Side-chain replacements in a minibinder against the phosphatase PtpB

The target, the putative low molecular weight protein-tyrosine-phosphatase PtpB from Eubacteriales: MGFQQEVIVFDKIIFVCTGNHSRSPMAETIYKSLAEDEGLPSISRGLVVLFSEPINEKAEAVLENHGLTCAVESSKELAKEDITDNSLILTMTDKQKKQAQEKFELEENVFTIKEFNGEEGEVKDPYGGTLVDYEECYNELLRLIKKTIYKLDEMGK

The starting binder, 66 residues long: SNLPVPEKVVALNAAYARFLREVAPPPTDRTARKLEEQRIEAVRTGDSAGLDETYTNIMRLEKAYL

Folding the sequences together gives this model.
């Protein structure tokens, strides 16, 4: 008599940074490219987006250099309607995690992406930096998202 | 708030000056420019709702970036 496999049911992933113009659009794009048809639905949002704007040109360039087309056309603010009871919210910094929890009164399923993967630290904001800074951010997000996919597969086995 | 328009202008300009001093690095250049344009237009017209909205936007950015 064997144990039944437990199923962890998140119904989507929401990648969150402050402005949704650099880090979280890259994260969404990378996740979609790696997870393809087998992944969760995913979106990305900003905690404060006063004026919607195109994704940062350096973020788009780095994605294109890696063969990816940015999944996000323009920045969008996180709204209550985006969040379900089983949404997994992955932020880039501890401050963003706390702000999301406070704004939407969230008790569960909010982590920094590093915390979710058992790491310390945060994903630094590349804004105002060079193309090299954006490439480094891309590579860090790629590494973290590969771990995220692995962890989600382990939870759902 | 319920403040008269001249007092809203004073409060808005004070909040904006504090934001510029304390928020570094700032939001994107595009967001900063549009926020300033919003402030200038609200002050120019004396639009009470526009003054309140701009003040709220400054507070939200400050909280997110400080």
């Amino acid at each position: 008599m064997g144990f039944q496999q437990e199923v962890i049911v998140f119904d989507k992933i929401i990648f969150v940074c402050t402005g949704n113009h650099s880090r979280s659009p890259m994260a969404e794009t990378i996740y979609k490219s790696l997870a393809e048809d087998e992944g969760l639905p995913s979106i990305s949002r900003g905690l404060v987006v006063l004026f919607s704007e195109p994704i940062n040109e350096k973020a788009e360039a780095v994605l294109e250099n890696h063969g990816l087309t940015c999944a996000v056309e323009s920045s969008k603010e996180l709204a209550k309607e985006d969040i379900t009871d089983n949404s997994l919210i992955l932020t880039m910094t501890d401050k963003q995690k706390k702000q999301a929890q406070e704004k939407f009164e969230l008790e569960e399923n909010v982590f920094t992406i590093k915390e979710f993967n058992g790491e310390e630290g945060e994903v630094k904001d590349p804004y105002g930096g060079t193309l090299v800074d954006y490439e480094e951010c891309y590579n860090e997000l790629l590494r973290l998202i590969k771990k995220t996919i692995y962890k989600l597969d382990e939870m759902g086995k | 708030s319920n403040l008269p328009v001249p007092e809203k202008v004073v409060a808005l300009n004070a909040a904006y000056a504090r934001f510029l001093r304390e928020v570094a690095p700032p939001p994107t250049d595009r967001t900063a420019r549009k926020l300033e344009e919003q402030r200038i237009e609200a002050v120019r017209t004396g639009d009470s709702a526009g003054l309140d909205e701009t003040y709220t936007n400054i507070m939200r950015l400050e909280k997110a970036y400080l």

The site lies mostly on target loops, which present hydrophobic Val48, Leu50 and Phe51 along with Thr18, His21, Glu53, Glu77 and Tyr127. The target's helical Lys95, Gln99, Glu102 and Lys103 add a polar patch. The binder meets this surface with residues 28 to 34, around the start of helix 2, and residues 57 to 66, running from helix 3 to the chain's end.

All structures and binding outcomes here are computed predictions, not measurements. Each candidate is made from the running best and compared with it.

The first candidate is P26L, replacing a proline in binder helix 1 that has no stable target contact. Predicted affinity rises, and the replacement is kept. The leucine only grazes target Tyr127, so contacts hardly explain the gain; removing proline may relax the local backbone.

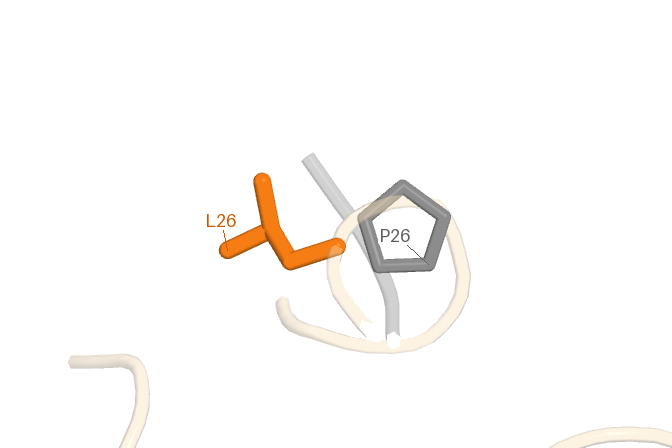
P26L, with the old side chain gray and the new one orange; target residues, blue in close-ups, are too distant to appear here. Dashes in these pictures mark polar contacts in a single prediction; a bond that most other predictions lack is treated as absent in the text.

A64K lengthens a helix 3 alanine that rests against target Val48. The candidate ranks far worse and has no reliable bound arrangement. A long, charged side chain probably fits poorly beside this hydrophobic residue.

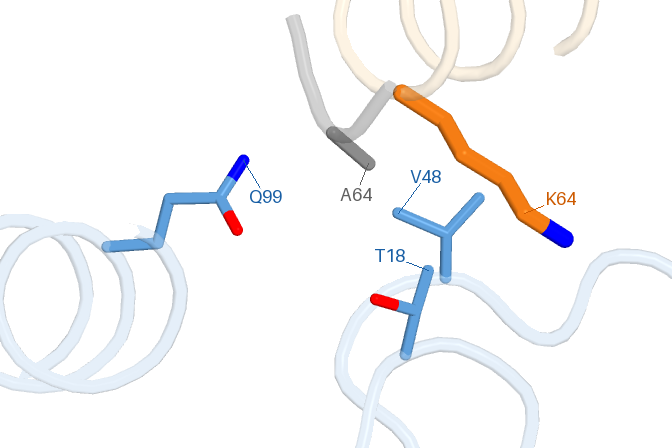
A64K with target Thr18, Val48 and Gln99.

D29V/L35F/L61M changes three binder residues. Asp29 makes a backbone hydrogen bond to target Tyr127, Leu35 brushes target Leu50 and Phe51, and Leu61 lies against target Val48 and Leu50. Predicted affinity falls sharply. The binder cannot be placed with confidence, and this candidate alone cannot show which replacement is responsible.

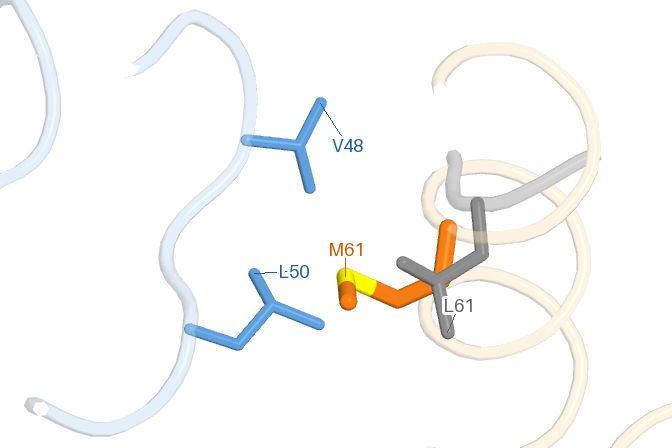
L61M with target Val48 and Leu50.

L35F alone enlarges the binder leucine at the fringe of target Leu50 and Phe51. It ranks far worse, again without a dependable complex, so it could account for the previous loss. Although the leucine makes little contact, its position may lack room for a rigid ring.

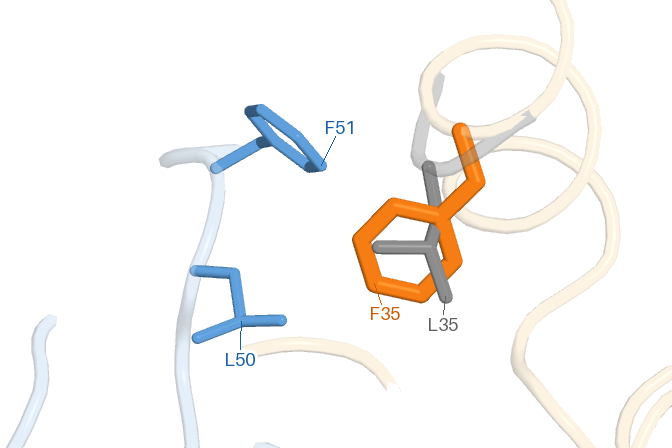
L35F with target Leu50 and Phe51.

L66F replaces the binder's last residue, which has a backbone hydrogen bond to target Lys95. The candidate is predicted to bind worse. That bond persists, leaving the loss unexplained by contacts.

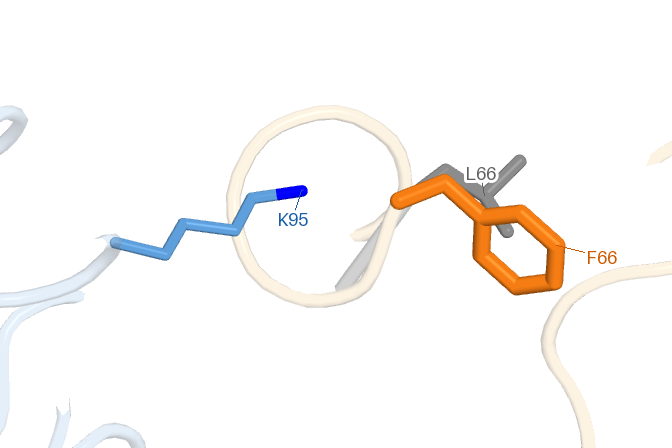
L66F with target Lys95.

Y65W enlarges the helix 3 tyrosine that leans on target Thr18. Predicted affinity falls steeply. Tryptophan still meets the threonine, so the cause is unclear, though its shape or the missing hydroxyl may matter.

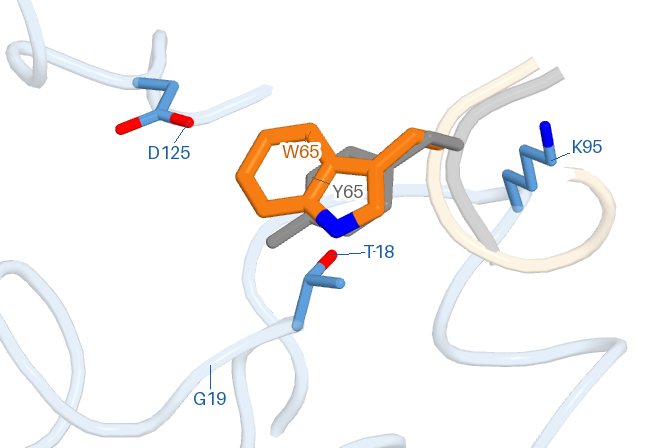
Y65W with target Thr18, Gly19, Lys95 and Asp125.

K34R/A64Q/L66G alters binder residues that touch target Phe51, Val48 and Lys95, respectively. It ranks far worse. Arg34 keeps its packing, Gln64 adds contact with target Thr18 and a backbone hydrogen bond to Lys95, and Gly66 loses its bond to that lysine. Crowding at position 64 or a looser terminus could outweigh the added contacts.

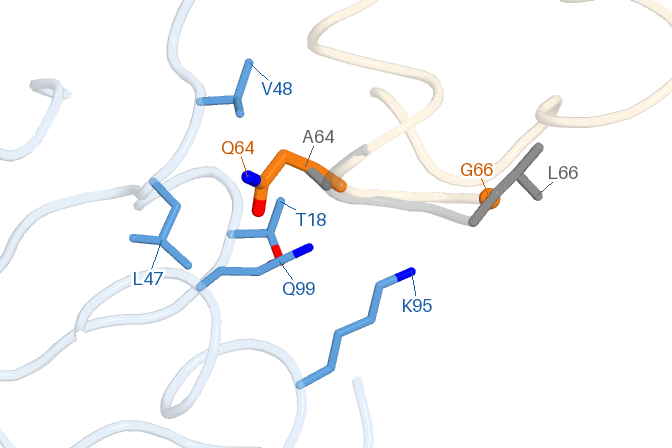
A64Q/L66G with target Thr18, Val48, Lys95 and Gln99.

Y65H puts a smaller ring where the binder's tyrosine meets target Thr18. The candidate is predicted to bind much worse. Histidine loses that packing and only skims target Lys95. With both larger and smaller rings disfavored, the position appears to suit tyrosine's particular shape and chemistry.

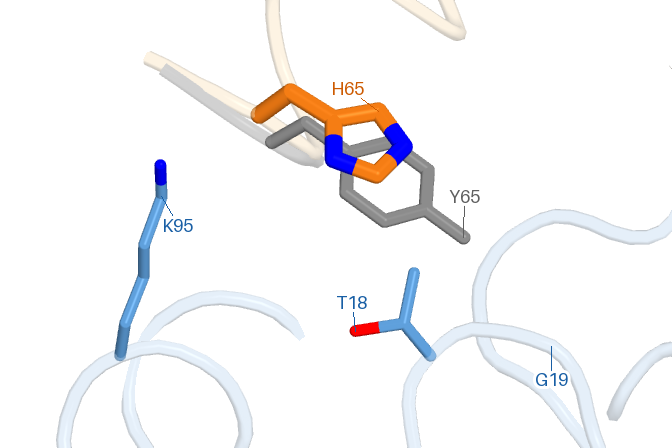
Y65H with target Thr18, Gly19 and Lys95.

A24R/P27V replaces a helix 1 alanine with no lasting target contact and a loop proline that grazes target Tyr127. It ranks better and becomes the running best. Contacts are unchanged and do not explain this. The approach to helix 2 may settle more favorably, but neither replacement can be credited separately.

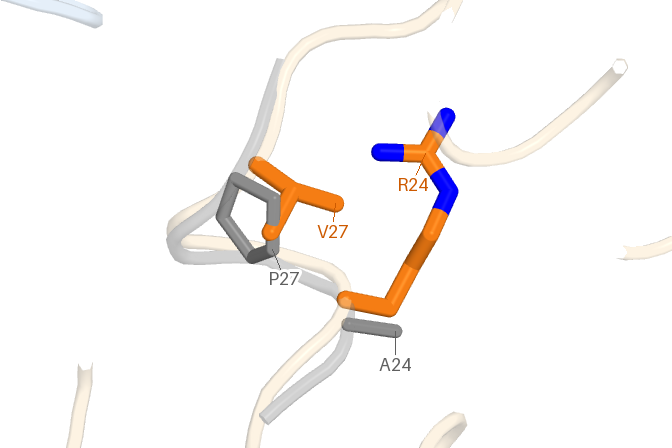
A24R/P27V, with no target residue near enough to draw.

T28N/L66Q changes binder Thr28, which nestles against target His21, Glu53 and Tyr127 and hydrogen-bonds to Glu53, and binder Leu66, bonded to target Lys95. Predicted affinity falls. Asn28 retains only the histidine contact, while Gln66 keeps the backbone bond and binder Asp29 gains a hydrogen bond to target Tyr127. Losing the threonine's contacts is a plausible cause, though it is not isolated.

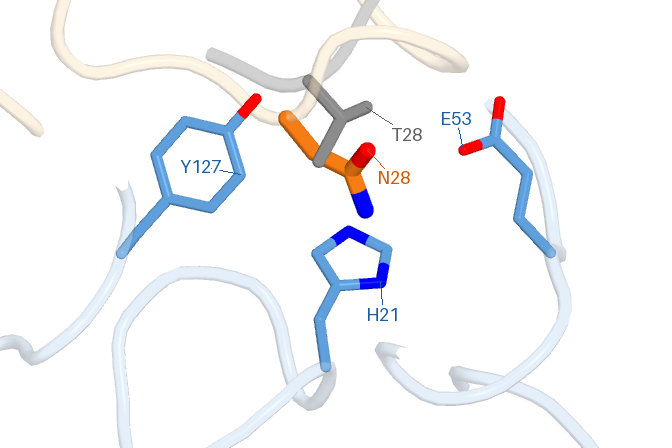
T28N with target His21, Glu53 and Tyr127.

I40E/K63E introduces two acids. Binder Ile40 has no regular target partner, whereas Lys63 forms a salt bridge with target Glu102 and backbone hydrogen bonds to target Lys95 and Gln99. The candidate ranks about the same and is not kept. Glu63 preserves the backbone bonds but faces a like charge, and binder Leu66 loses its hydrogen bond. The salt bridge seems to contribute little, as is common for ion pairs exposed to water.

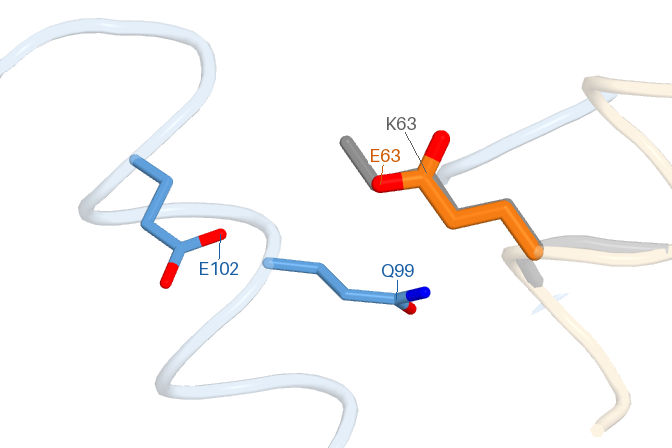
K63E with target Gln99 and Glu102.

R60Y/A64S/Y65K reworks helix 3. Binder Arg60 lies on target Val48 and pairs with Glu77, near the like charge of Lys103; binder Ala64 and Tyr65 touch target Val48 and Thr18, respectively. Predicted affinity falls a long way. Tyr60 trades the salt bridge for a hydrogen bond, Ser64 adds a backbone bond to target Gln99, and Lys65 leaves the threonine. Binder Leu61 also loses its valine contact and Lys63 its backbone bonds, suggesting that the helix sits less well.

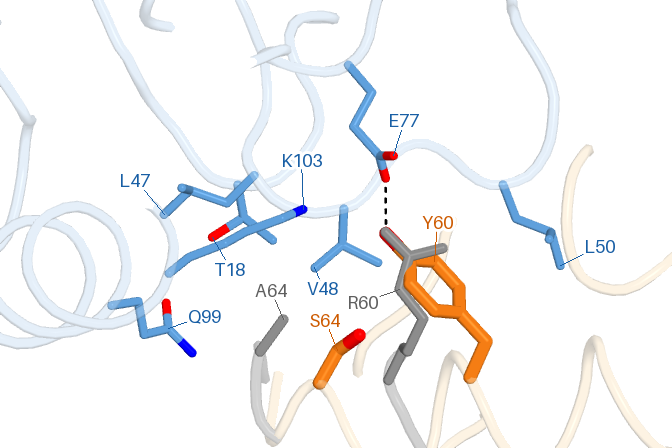
R60Y/A64S with target Thr18, Val48, Glu77, Gln99 and Lys103.

L26I/V27E/N57W changes two binder residues that brush target Tyr127 and an asparagine resting on target Leu50. It ranks far worse. All three keep their contacts, so the reason is uncertain; tryptophan's bulk, the new charge or isoleucine's lower helix preference could contribute.

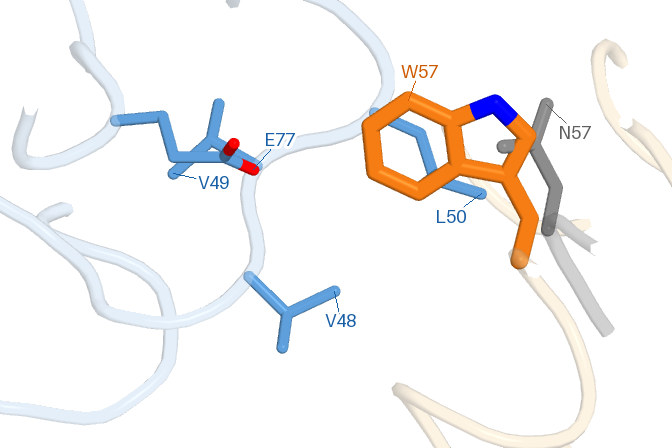
N57W with target Val48, Val49, Leu50 and Glu77.

L35H/R60A/K63R replaces the binder leucine bordering target Leu50 and Phe51, plus the salt-bridge partners of target Glu77 and Glu102. The candidate is predicted to bind far worse, and no trustworthy placement emerges. A polar ring beside the hydrophobic patch and the loss of binder Arg60 are both reasonable suspects.

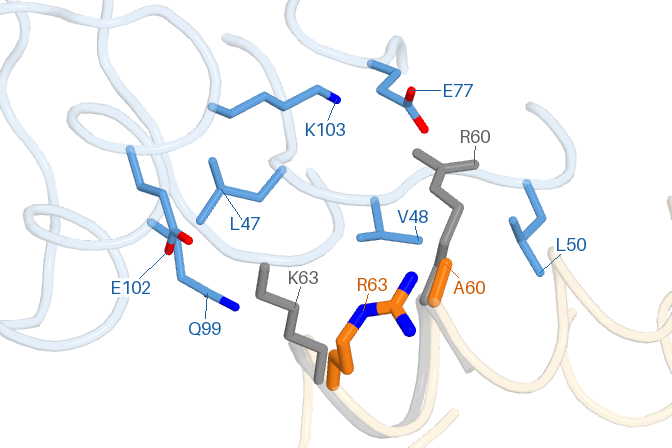
R60A/K63R laid onto the earlier design's pose, with target Val48, Glu77, Gln99 and Glu102.

P4S/P25S/R30F changes binder Pro4, which lacks a consistent target contact, Pro25, which skims target Tyr127, and Arg30 in helix 2, which lies against target Glu53. Predicted affinity rises, and all three are carried forward. The serines add no contacts, while Phe30 keeps the glutamate contact and also reaches target Phe51. Aromatic packing is a likely contributor, although the proline replacements may share the credit.

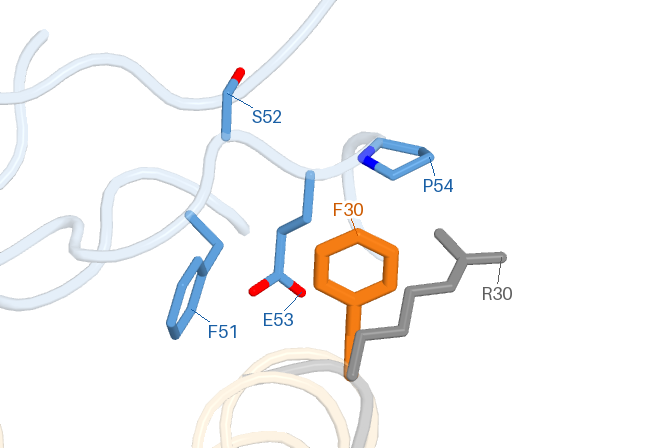
R30F with target Phe51, Ser52, Glu53 and Pro54.

T28H/L66W substitutes rings for the binder threonine among target His21, Glu53 and Tyr127 and the leucine bonded to target Lys95. It ranks much worse. Both positions keep their contacts, and binder Asp29 and Thr31 gain hydrogen bonds, but Phe30 moves from target Phe51 to Pro54. The lost aromatic pairing or the bulky terminus may be the cost.

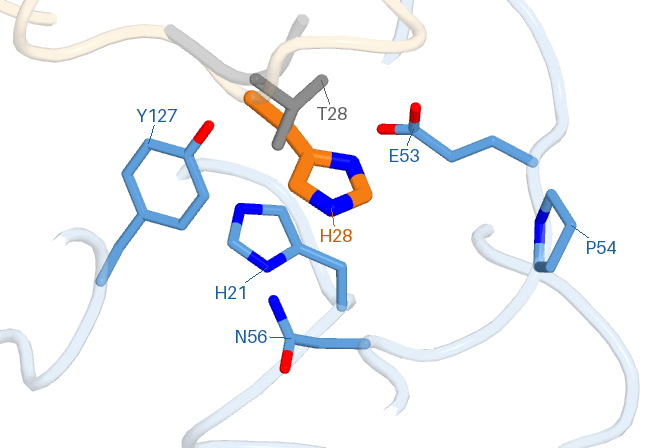
T28H with target His21, Glu53, Pro54 and Tyr127.

R39Y/G46L/G50A alters binder positions in helix 2, the following loop and helix 3, none in sustained contact with the target. Predicted affinity is essentially unchanged, and the running best stands. The new side chains also stay off the interface, which probably explains the tolerance.

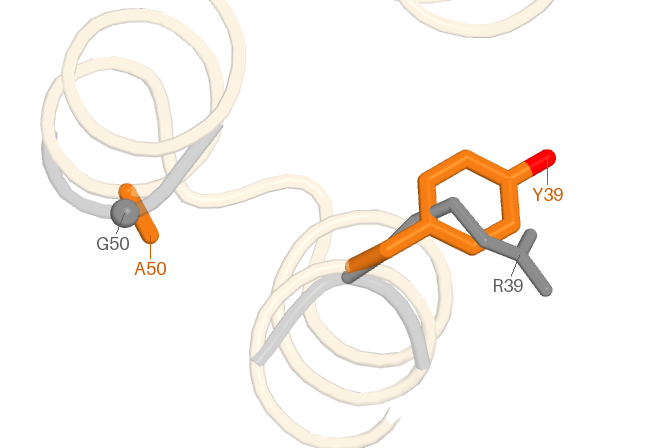
R39Y/G50A, with no target residue near enough to draw.

L35H/R60E changes the binder leucine beside target Leu50 and Phe51 and the arginine that meets target Val48 and Glu77. The candidate ranks far worse, with no convincing bound structure. Glu60 could repel the target glutamate, but every candidate with a ring at position 35 has lost its reliable placement, so charge reversal need not be the cause.

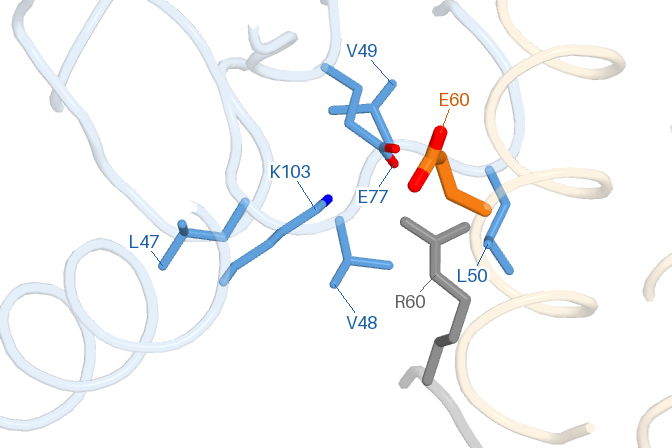
R60E with target Val48, Leu50, Glu77 and Lys103.

T28N/R60N/L61A replaces the binder's threonine at target Glu53, its arginine at Glu77 and its leucine on Val48 and Leu50. Predicted affinity falls heavily. Asn28 now keeps the threonine's contacts and adds a hydrogen bond to target His21, but Asn60 and Ala61 scarcely reach the target. Binder Thr31 and Leu35 gain packing, while Phe30 shifts from target Phe51 to Pro54 and binder Lys63 loses its bond to target Lys95. Reduced helix 3 contact probably contributes to the loss.

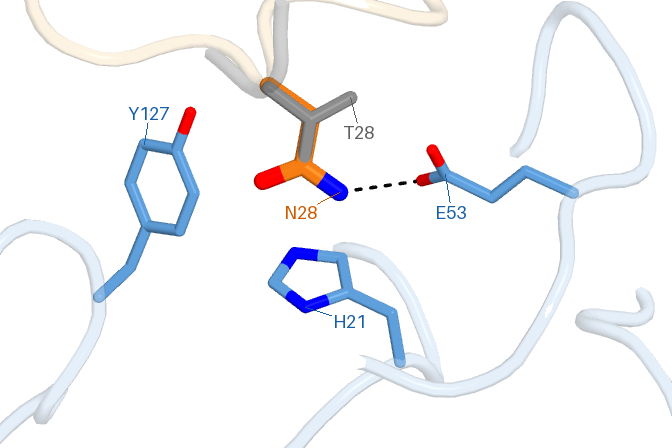
T28N with target His21, Glu53 and Tyr127.

The overall best carries P4S/A24R/P25S/P26L/P27V/R30F. It ranks far better than the start and has a confidently predicted interface.

Its sequence: SNLSVPEKVVALNAAYARFLREVRSLVTDFTARKLEEQRIEAVRTGDSAGLDETYTNIMRLEKAYL

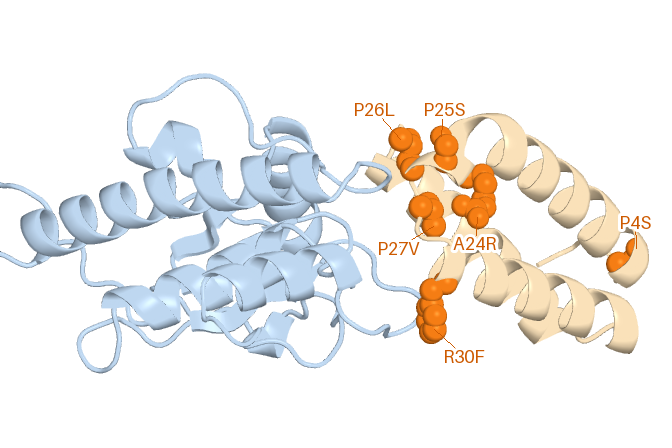
The final complex, with the target pale blue, the binder pale orange and side chains that differ from the start as orange spheres.

The predictions favor a binder that holds this target in two places. Around the start of helix 2, they favor threonines at 28 and 31 to hydrogen-bond with target Glu53, and Phe30 and Lys34 to pack against target Phe51. Every gain includes removal of a proline from binder positions 25 to 27, although only P26L is tested alone.

On helix 3, the favored arrangement has Asn57 on target Leu50, a long, positive Arg60 reaching target Glu77, hydrophobic Leu61 and small Ala64 over target Val48, and Tyr65 against target Thr18. Binder positions 63 and 66 supply backbone hydrogen bonds, and the charge at 63 appears dispensable. The evidence for positions 28, 30, 34, 57, 60, 61 and 63 comes only from combined replacements, and position 31 is never varied.

The predictions disfavor rings at binder positions 35 and 66, a long side chain at 64, and tryptophan or histidine at 65. They also suggest that extra hydrogen bonds do not make up for disturbed packing on the target's hydrophobic loop.